The starting design is a 119-residue nanobody that sits against a largely helical face of PecS, an HTH-type transcriptional regulator from Enterobacterales. Nothing here has been assayed: every structure and every effect on binding is a model's prediction.

The target sequence: MARYLEVSDIVQQWRNERPDLDVEPMLVIGTLSRVSLLIDRALDKVFSKYKLSAREFDILATLRRRGAPYAISPSQIVNALMINNSTLTSRLDRLEQAGWLRRMPIEGDRRSVNIQLTDEGFALINRVVEEHVENERDILSPFSEEEKTHLRALLGRVEKHLVNNR

The starting nanobody: QVQLVESGGGLVQAGGSLRLSCAASGSILRIVLMGWYRQAPGKQRELVAAITSNGIELYADSVKGRFTISRDNAKNTVYLQMNSLKPGDTAVYYCNLDTVRGGRHSSYWGQGTQVTVSS

Folding the sequences together gives this model.
Amino acid sequence: MARYLEVSDIVQQWRNERPDLDVEPMLVIGTLSRVSLLIDRALDKVFSKYKLSAREFDILATLRRRGAPYAISPSQIVNALMINNSTLTSRLDRLEQAGWLRRMPIEGDRRSVNIQLTDEGFALINRVVEEHVENERDILSPFSEEEKTHLRALLGRVEKHLVNNR
Amino acid sequence: QVQLVESGGGLVQAGGSLRLSCAASGSILRIVLMGWYRQAPGKQRELVAAITSNGIELYADSVKGRFTISRDNAKNTVYLQMNSLKPGDTAVYYCNLDTVRGGRHSSYWGQGTQVTVSS
Repeated sequence: MARYLEVSDIVQQWRNERPDLDVEPMLVIGTLSRVSLLIDRALDKVFSKYKLSAREFDILATLRRRGAPYAISPSQIVNALMINNSTLTSRLDRLEQAGWLRRMPIEGDRRSVNIQLTDEGFALINRVVEEHVENERDILSPFSEEEKTHLRALLGRVEKHLVNNR
Repeated sequence: QVQLVESGGGLVQAGGSLRLSCAASGSILRIVLMGWYRQAPGKQRELVAAITSNGIELYADSVKGRFTISRDNAKNTVYLQMNSLKPGDTAVYYCNLDTVRGGRHSSYWGQGTQVTVSS
């Protein structure tokens, strides 16, 4: 079975080649990057069963959690998901062709539409989100409740620091 | 109220076939999604196949090409044709359906039917 190169091995290579550099931050940042990639792959296993990409799941989930009538404008989707218009348009086309959502004209604006879950899309996203949350529980199962709270606090401090320095 | 009855499970040798049926009865309204899930000993329940009211079929990768979902709208029945069965397909299979009435969604589950595939 093939093994990934450990973050600690990468850091040791740098220490050998540049002993003058403090490369200790690479241990933390490298580990976060690696874990983020692995989590994304684990989440995608659920989405792919339902023929959804992660972004398509995010679109349907955004509609679902807004409440009845499960409809918002494309600009609200862009703001929620940070997707450019061309990428959003092609994803909406695919989701509409699959029958999970529909476009509805906005009164007084012939070029703009609201995006709404169909009854089929509502049923689908409810099933996907249930499996998705169970998968997330499994991914985090090595941690106690206290450890999860602590992890969120630590990551929150990094997030706040980066947002404040933009 | 809607009641679901699964049938067609049983013991079969590897390479064999079974056909599961799930009949819905009671106050049946518009069915928008029907599906089959399975749970093997020591594993989480997983999607096997689903079919929408507009005919979109979804399959787990592990069963694609071997299993076929279909529905009979007149009988409110969903079928799962399972071919080329493997010991890894051994599980309790649950039928699930979602309905809509006046914009209100409801979800129903069967009690499950055992499928055992011997090597």

The binder's CDR1 meets the target's Asp119, Glu120 and Ala123, while CDR2 lies across Tyr50, Lys51 and Trp100. CDR3 follows the target helix from Asp119 to Arg127, and the framework rests against Lys49 and Tyr50. Each new design is compared with its parent, the best design so far.

With valine in place of Leu58 in CDR2, the binder is predicted to underperform the parent. Leucine leans on the target's Tyr50 and Lys51, and the shorter valine may not reach them, though the variant cannot be placed reliably. Leucine stays.

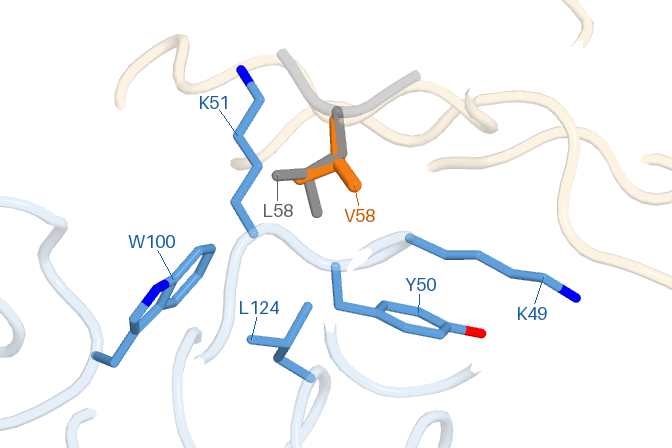
Valine (orange) in place of Leu58 (gray), with target residues in blue, including Tyr50, Lys51 and Trp100. Only one of the repeated predictions is pictured each time, with dashes for its possible hydrogen bonds; the discussion ignores those that don't recur across predictions.

Upon putting glutamate in place of Leu58, the complex is expected to form far less readily. No dependable pose emerges, but burying a charge against the target's Tyr50 ring is probably costly, even with Lys51 nearby. The parent stands.

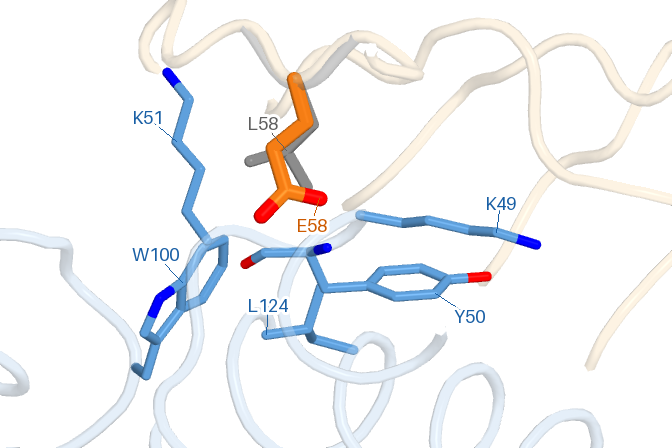
Glutamate in place of Leu58, laid onto the parent's pose near target Tyr50 and Lys51.

A binder with arginine in place of Asn54 and phenylalanine in place of Leu58 in CDR2, plus leucine in place of Val100 in CDR3, is a weaker predicted hit. In the parent, Asn54 grazes the target's Ala98 and Gly99, Leu58 meets Tyr50 and Lys51, and Val100 touches Asp119. The new arrangement is uncertain, so no single replacement can be blamed, and none is kept.

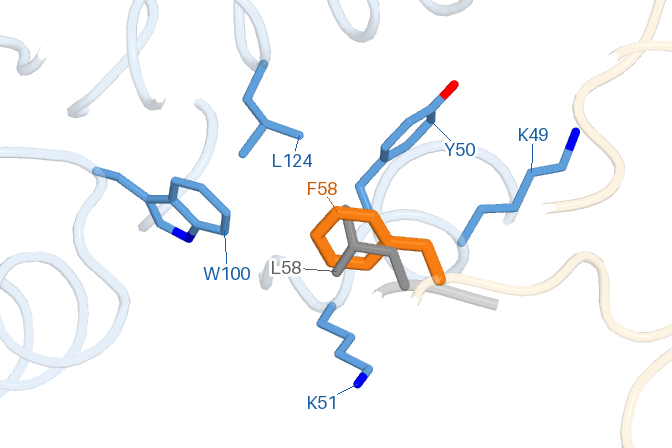
Phenylalanine in place of Leu58, with target Tyr50, Lys51, Trp100 and Leu124.

As far as predicted binding goes, valine in place of Thr52 in CDR2 is highly beneficial. Threonine rests on the target's Trp100; valine keeps that contact and also meets Glu120. The two are similar in shape, so trading a hydroxyl for a methyl plausibly suits the nonpolar face of the tryptophan. Elsewhere, the binder's Ile56 reaches target Ala98, while its Val32 eases off Glu120. This becomes the parent.

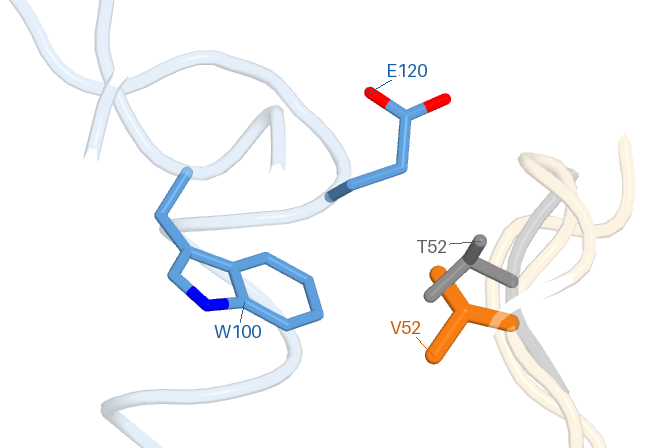
Valine in place of Thr52, beside target Trp100 and Glu120.

Following the introduction of isoleucine in place of Val32 in CDR1, phenylalanine in place of Leu58 and arginine in place of Ser107 in CDR3, the modelled complex is more stable. Ile32 settles against the target's Asp119 and Glu120, which valine only brushes, and Phe58 extends leucine's contacts to Trp100 and Leu124. Arg107 trades serine's hydrogen bond to target Arg127 for a salt bridge with Glu130, though it brings positive charges close together. In the framework, Tyr37 gains a hydrogen bond to Arg127 and Glu46 loses its salt bridge to target Lys49. The replacements share the credit, and all carry forward.

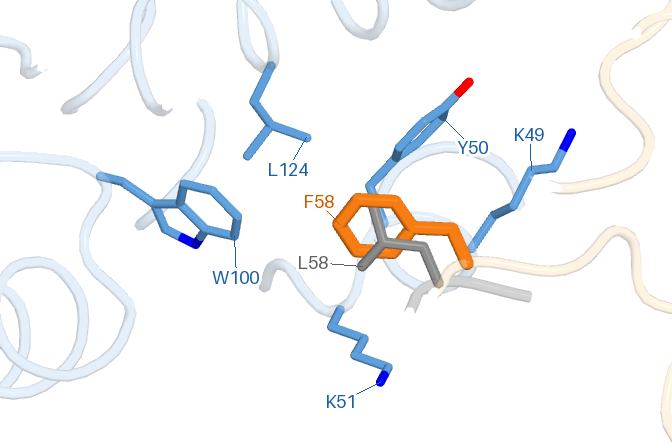
Phenylalanine in place of Leu58, among target Tyr50, Lys51, Trp100 and Leu124.

With leucine in place of Val52, tyrosine in place of Phe58 and phenylalanine in place of Tyr59, all in CDR2, the binder is predicted to fall far short of the parent. Tyr59 only skims the target's Lys49, but Val52 and Phe58 both press on its Trp100. Enlarging them may crowd that patch, although there is no trustworthy pose to check. The parent is retained.

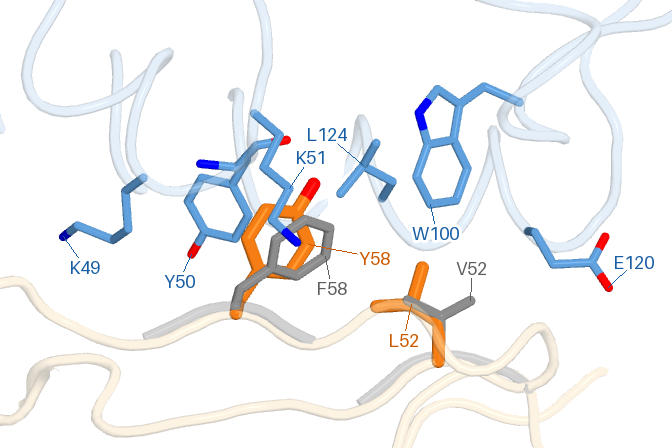
Tyrosine in place of Phe58 and leucine in place of Val52, laid onto the parent's pose near target Tyr50, Trp100 and Glu120.

Upon putting leucine in place of Arg30 and glutamine in place of Leu33 in CDR1, with serine in place of Asn54, the complex is computed to form far less readily. In the parent, Arg30 pairs with the target's Glu120, Leu33 lies against Arg127, and Asn54 hydrogen-bonds to the backbone of Ala98. Leucine cannot make that salt bridge, which may contribute, but the variant's position is unresolved. It is dropped.

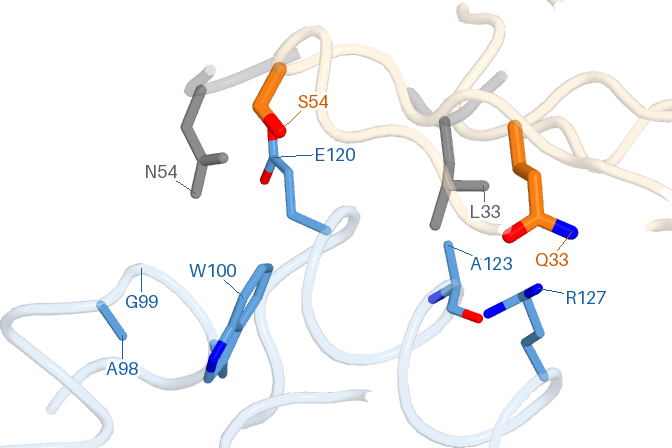
Glutamine in place of Leu33 and serine in place of Asn54, with target Ala98, Ala123 and Arg127.

A binder with isoleucine in place of Leu33, plus glutamine in place of His105 and threonine in place of Arg107 in CDR3, is a comparable predicted hit. Ile33 keeps the target's Arg127 and adds Ala123. Gln105 exchanges histidine's hold on target Asp119 and Phe122 for Ala123 and a hydrogen bond to Asn126. Thr107 loses the Glu130 salt bridge but also removes the like charge beside Arg127. Gains and losses may cancel, and the parent stays.

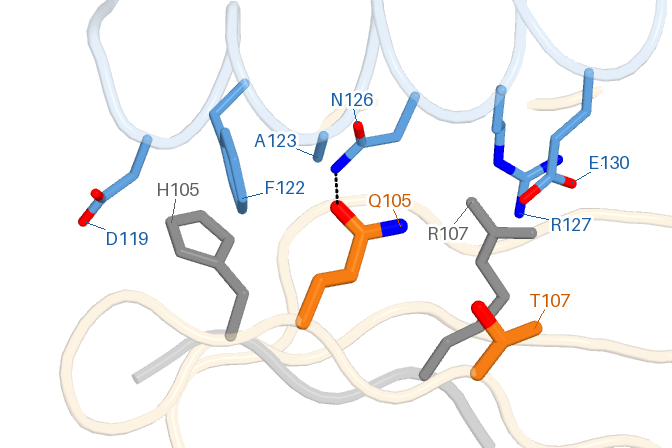
Glutamine in place of His105 and threonine in place of Arg107, with target Phe122, Asn126, Arg127 and Glu130.

For predicted binding, combining isoleucine in place of Leu33 with isoleucine in place of Leu97 and tryptophan in place of Gly103 in CDR3 is beneficial. Where glycine makes no lasting contact, the broad tryptophan ring covers the target's Tyr70, Thr118 and Phe122. Ile33 adds target Ala123 and Leu124 to Arg127, while position 97 contributes little direct contact either way. The binder's Tyr37 gains hydrogen bonds to Tyr50 and Glu131, and its His105 lets go of Asp119. Extra buried surface is a likely explanation, though the tryptophan is never tested alone. This is the new parent.

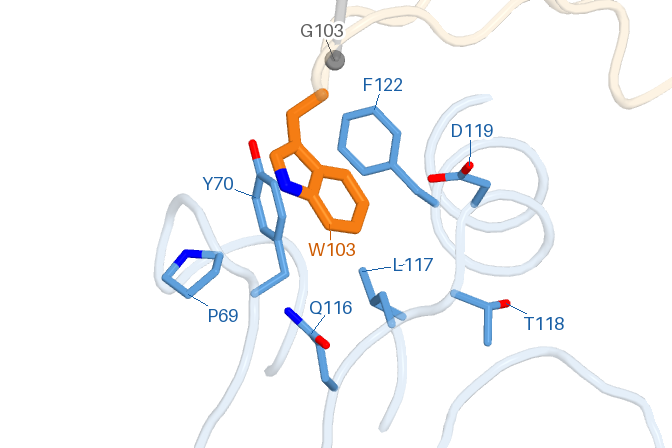
Tryptophan in place of Gly103, with the old binder laid onto the new pose near target Tyr70, Thr118 and Phe122.

Following a switch to valine in place of Ile32, tyrosine in place of Phe58 and valine in place of His105, the modelled complex is less stable. Tyr58 keeps the target's Tyr50 and Leu124 but loses Lys51 and Trp100, perhaps because its hydroxyl shifts the ring. Val32 swaps target Glu120 for Asp119, Val105 misses Ala123, and the binder's Tyr37 loses its newest hydrogen bonds. None is kept.

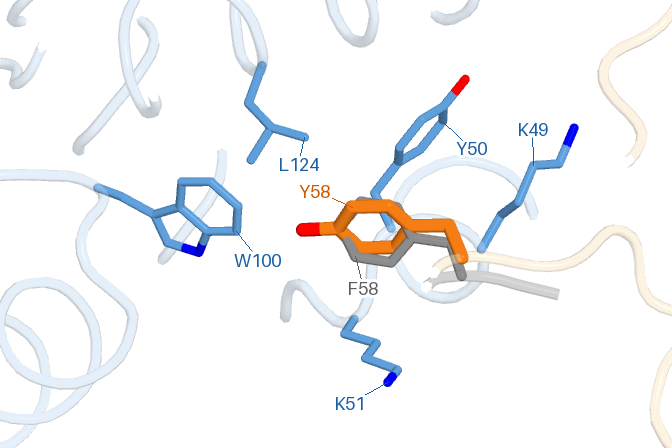
Tyrosine in place of Phe58, with target Tyr50, Lys51, Trp100 and Leu124.

With tryptophan in place of Ile33, lysine in place of Phe58 and glutamate in place of CDR3's Asp98, the binder is expected to underperform the parent by a wide margin. Its placement is unclear, but each replacement could disturb a close fit: bulk beside the target's Ala123 and Leu124, charge between its Tyr50 and Trp100, and a longer side chain in the salt bridge to its Arg127. The parent remains.

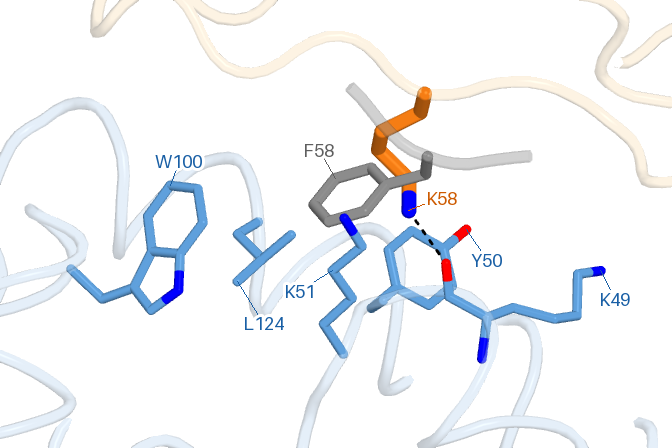
Lysine in place of Phe58, with target Tyr50, Lys51, Trp100 and Leu124.

Upon putting histidine in place of Arg30, glutamate in place of Ile32 and tyrosine in place of CDR2's Ile56, the complex is predicted to form far less readily. The parent's Arg30 now pairs with target Asp119, Ile32 touches Glu120 and Ala123, and Ile56 sits on Ala98 and Trp100. Making CDR1 more negative opposite an acidic patch could cause repulsion, though no reliable pose confirms it. The design is set aside.

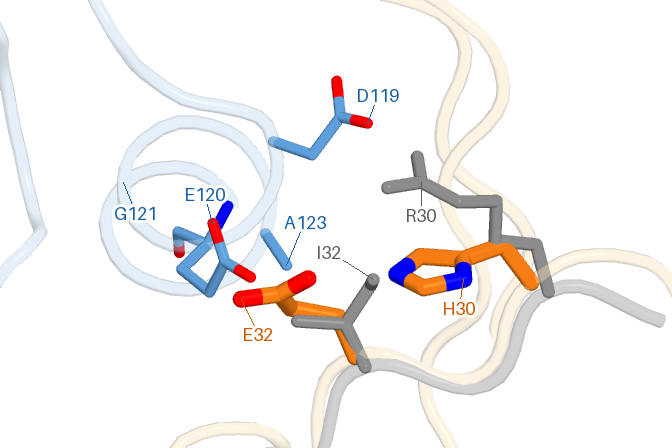
Glutamate in place of Ile32 and histidine in place of Arg30, laid onto the parent's pose by target Asp119 and Glu120.

A binder with tyrosine in place of Val100 is a weaker predicted hit. Valine nestles among the target's Asp119, Phe122 and Ala123; tyrosine gains a hydrogen bond to Asp119 but leaves Ala123. The binder's Trp103 also loses Thr118 and its His105 loses Ala123, suggesting that the ring displaces its CDR3 neighbours. Valine stays.

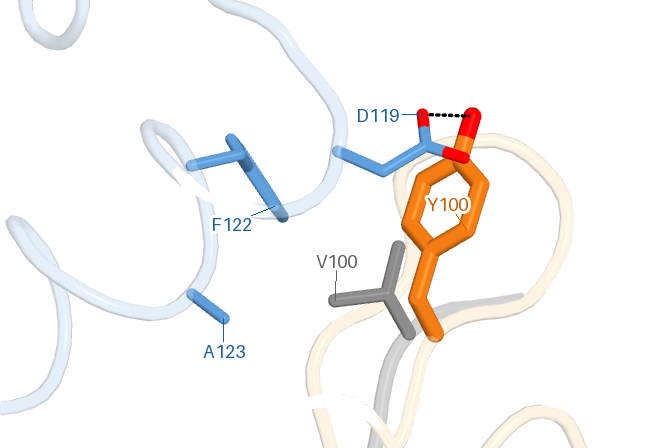
Tyrosine in place of Val100, with target Asp119, Phe122 and Ala123.

As far as computed binding goes, valine in place of Ile32, threonine in place of Val52 and leucine in place of His105 are together about neutral. Val32 adds the target's Asp119, Thr52 loses Glu120, and Leu105 loses Phe122. The binder's Trp103 picks up Pro69, while its Tyr37 parts from Tyr50 and Glu131. These contacts do not explain why undoing the large gain at position 52 costs so little here. The parent is unchanged.

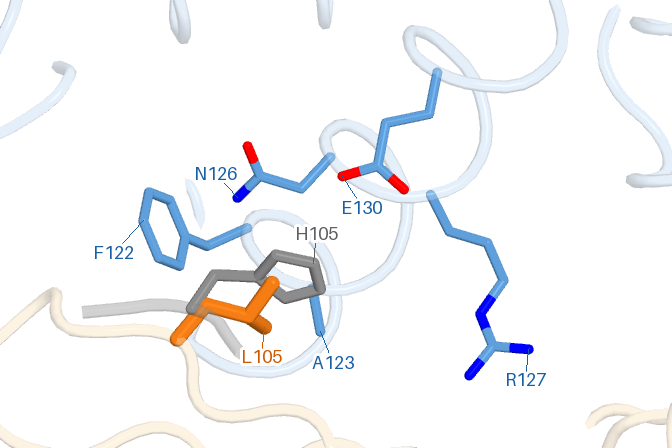
Leucine in place of His105, with target Phe122, Ala123 and Asn126.

Following a change to valine in place of Ile33, tyrosine in place of CDR2's Ser53 and threonine in place of His105, the modelled complex is far less stable. Val33 retains only the target's Arg127, and Tyr53 forfeits serine's hydrogen bond to Glu120. Thr105 hydrogen-bonds to target Asn126 but no longer covers Phe122 or Ala123. Thinner contact across all the CDRs probably accounts for the drop, and the parent stands.

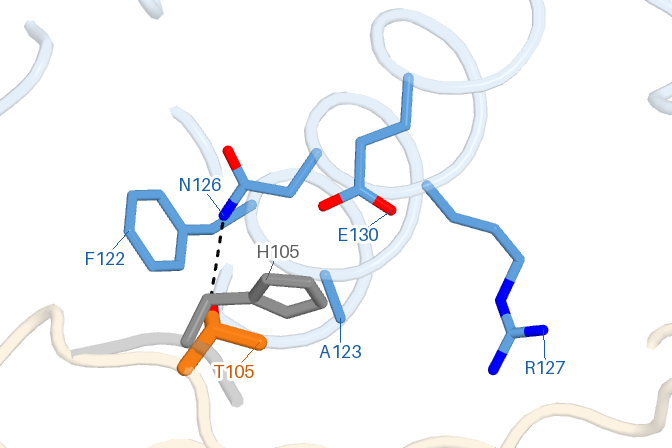
Threonine in place of His105, with target Phe122, Ala123 and Asn126.

With lysine in place of Arg30, phenylalanine in place of Ile56 and leucine in place of CDR2's Glu57, the binder is predicted to trail the parent. Lys30 preserves the salt bridge to target Asp119, Leu57 preserves the backbone hydrogen bond to Lys51, and Phe56 adds Lys51 to Ala98 and Trp100. The binder's Asn54 gains Glu120 and its Tyr37 loses packing against Glu131, so the contacts offer no clear explanation. The replacements are not kept.

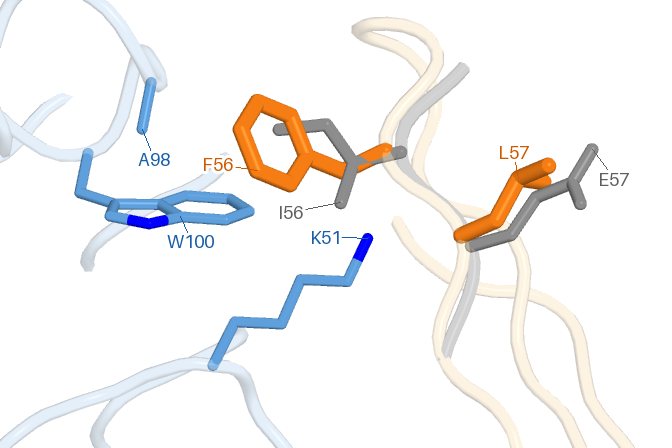
Phenylalanine in place of Ile56 and leucine in place of Glu57, with target Lys51, Ala98 and Trp100.

The best design overall carries Ile32, Ile33, Val52, Phe58, Ile97, Trp103 and Arg107. It is predicted to bind far better than the start, with a confidently modelled interface.

Its sequence: QVQLVESGGGLVQAGGSLRLSCAASGSILRIIIMGWYRQAPGKQRELVAAIVSNGIEFYADSVKGRFTISRDNAKNTVYLQMNSLKPGDTAVYYCNIDTVRGWRHSRYWGQGTQVTVSS

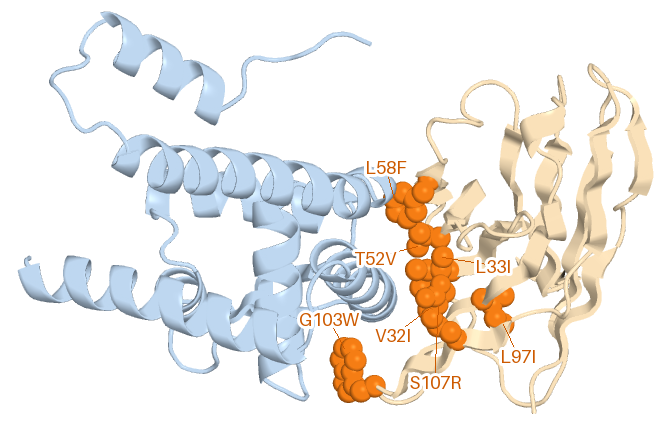
The final complex, with the target pale blue, the binder pale orange and side chains that differ from the start as orange spheres.

The predictions favor a binder that covers the target's Tyr50, Trp100 and Leu124 with well-fitted nonpolar side chains, here Val52, Ile56 and Phe58. Along the target helix, they favor isoleucines at binder positions 32 and 33 and a compact Val100, with Trp103 reaching target Tyr70 and Phe122. Most of these preferences come from combined replacements. Polar contacts frame this core: the binder's Arg30 and Ser53 face Asp119 and Glu120, and its Tyr37, Asn96 and Asp98 hold Arg127. Binder positions 105 and 107 tolerate some variation. The things to avoid are charge or a short side chain at 58 and tyrosine at 100, and, less certainly, tyrosine at 58, extra bulk at 52 or 53, and a CDR1 that loses its positive charge or gains a negative one.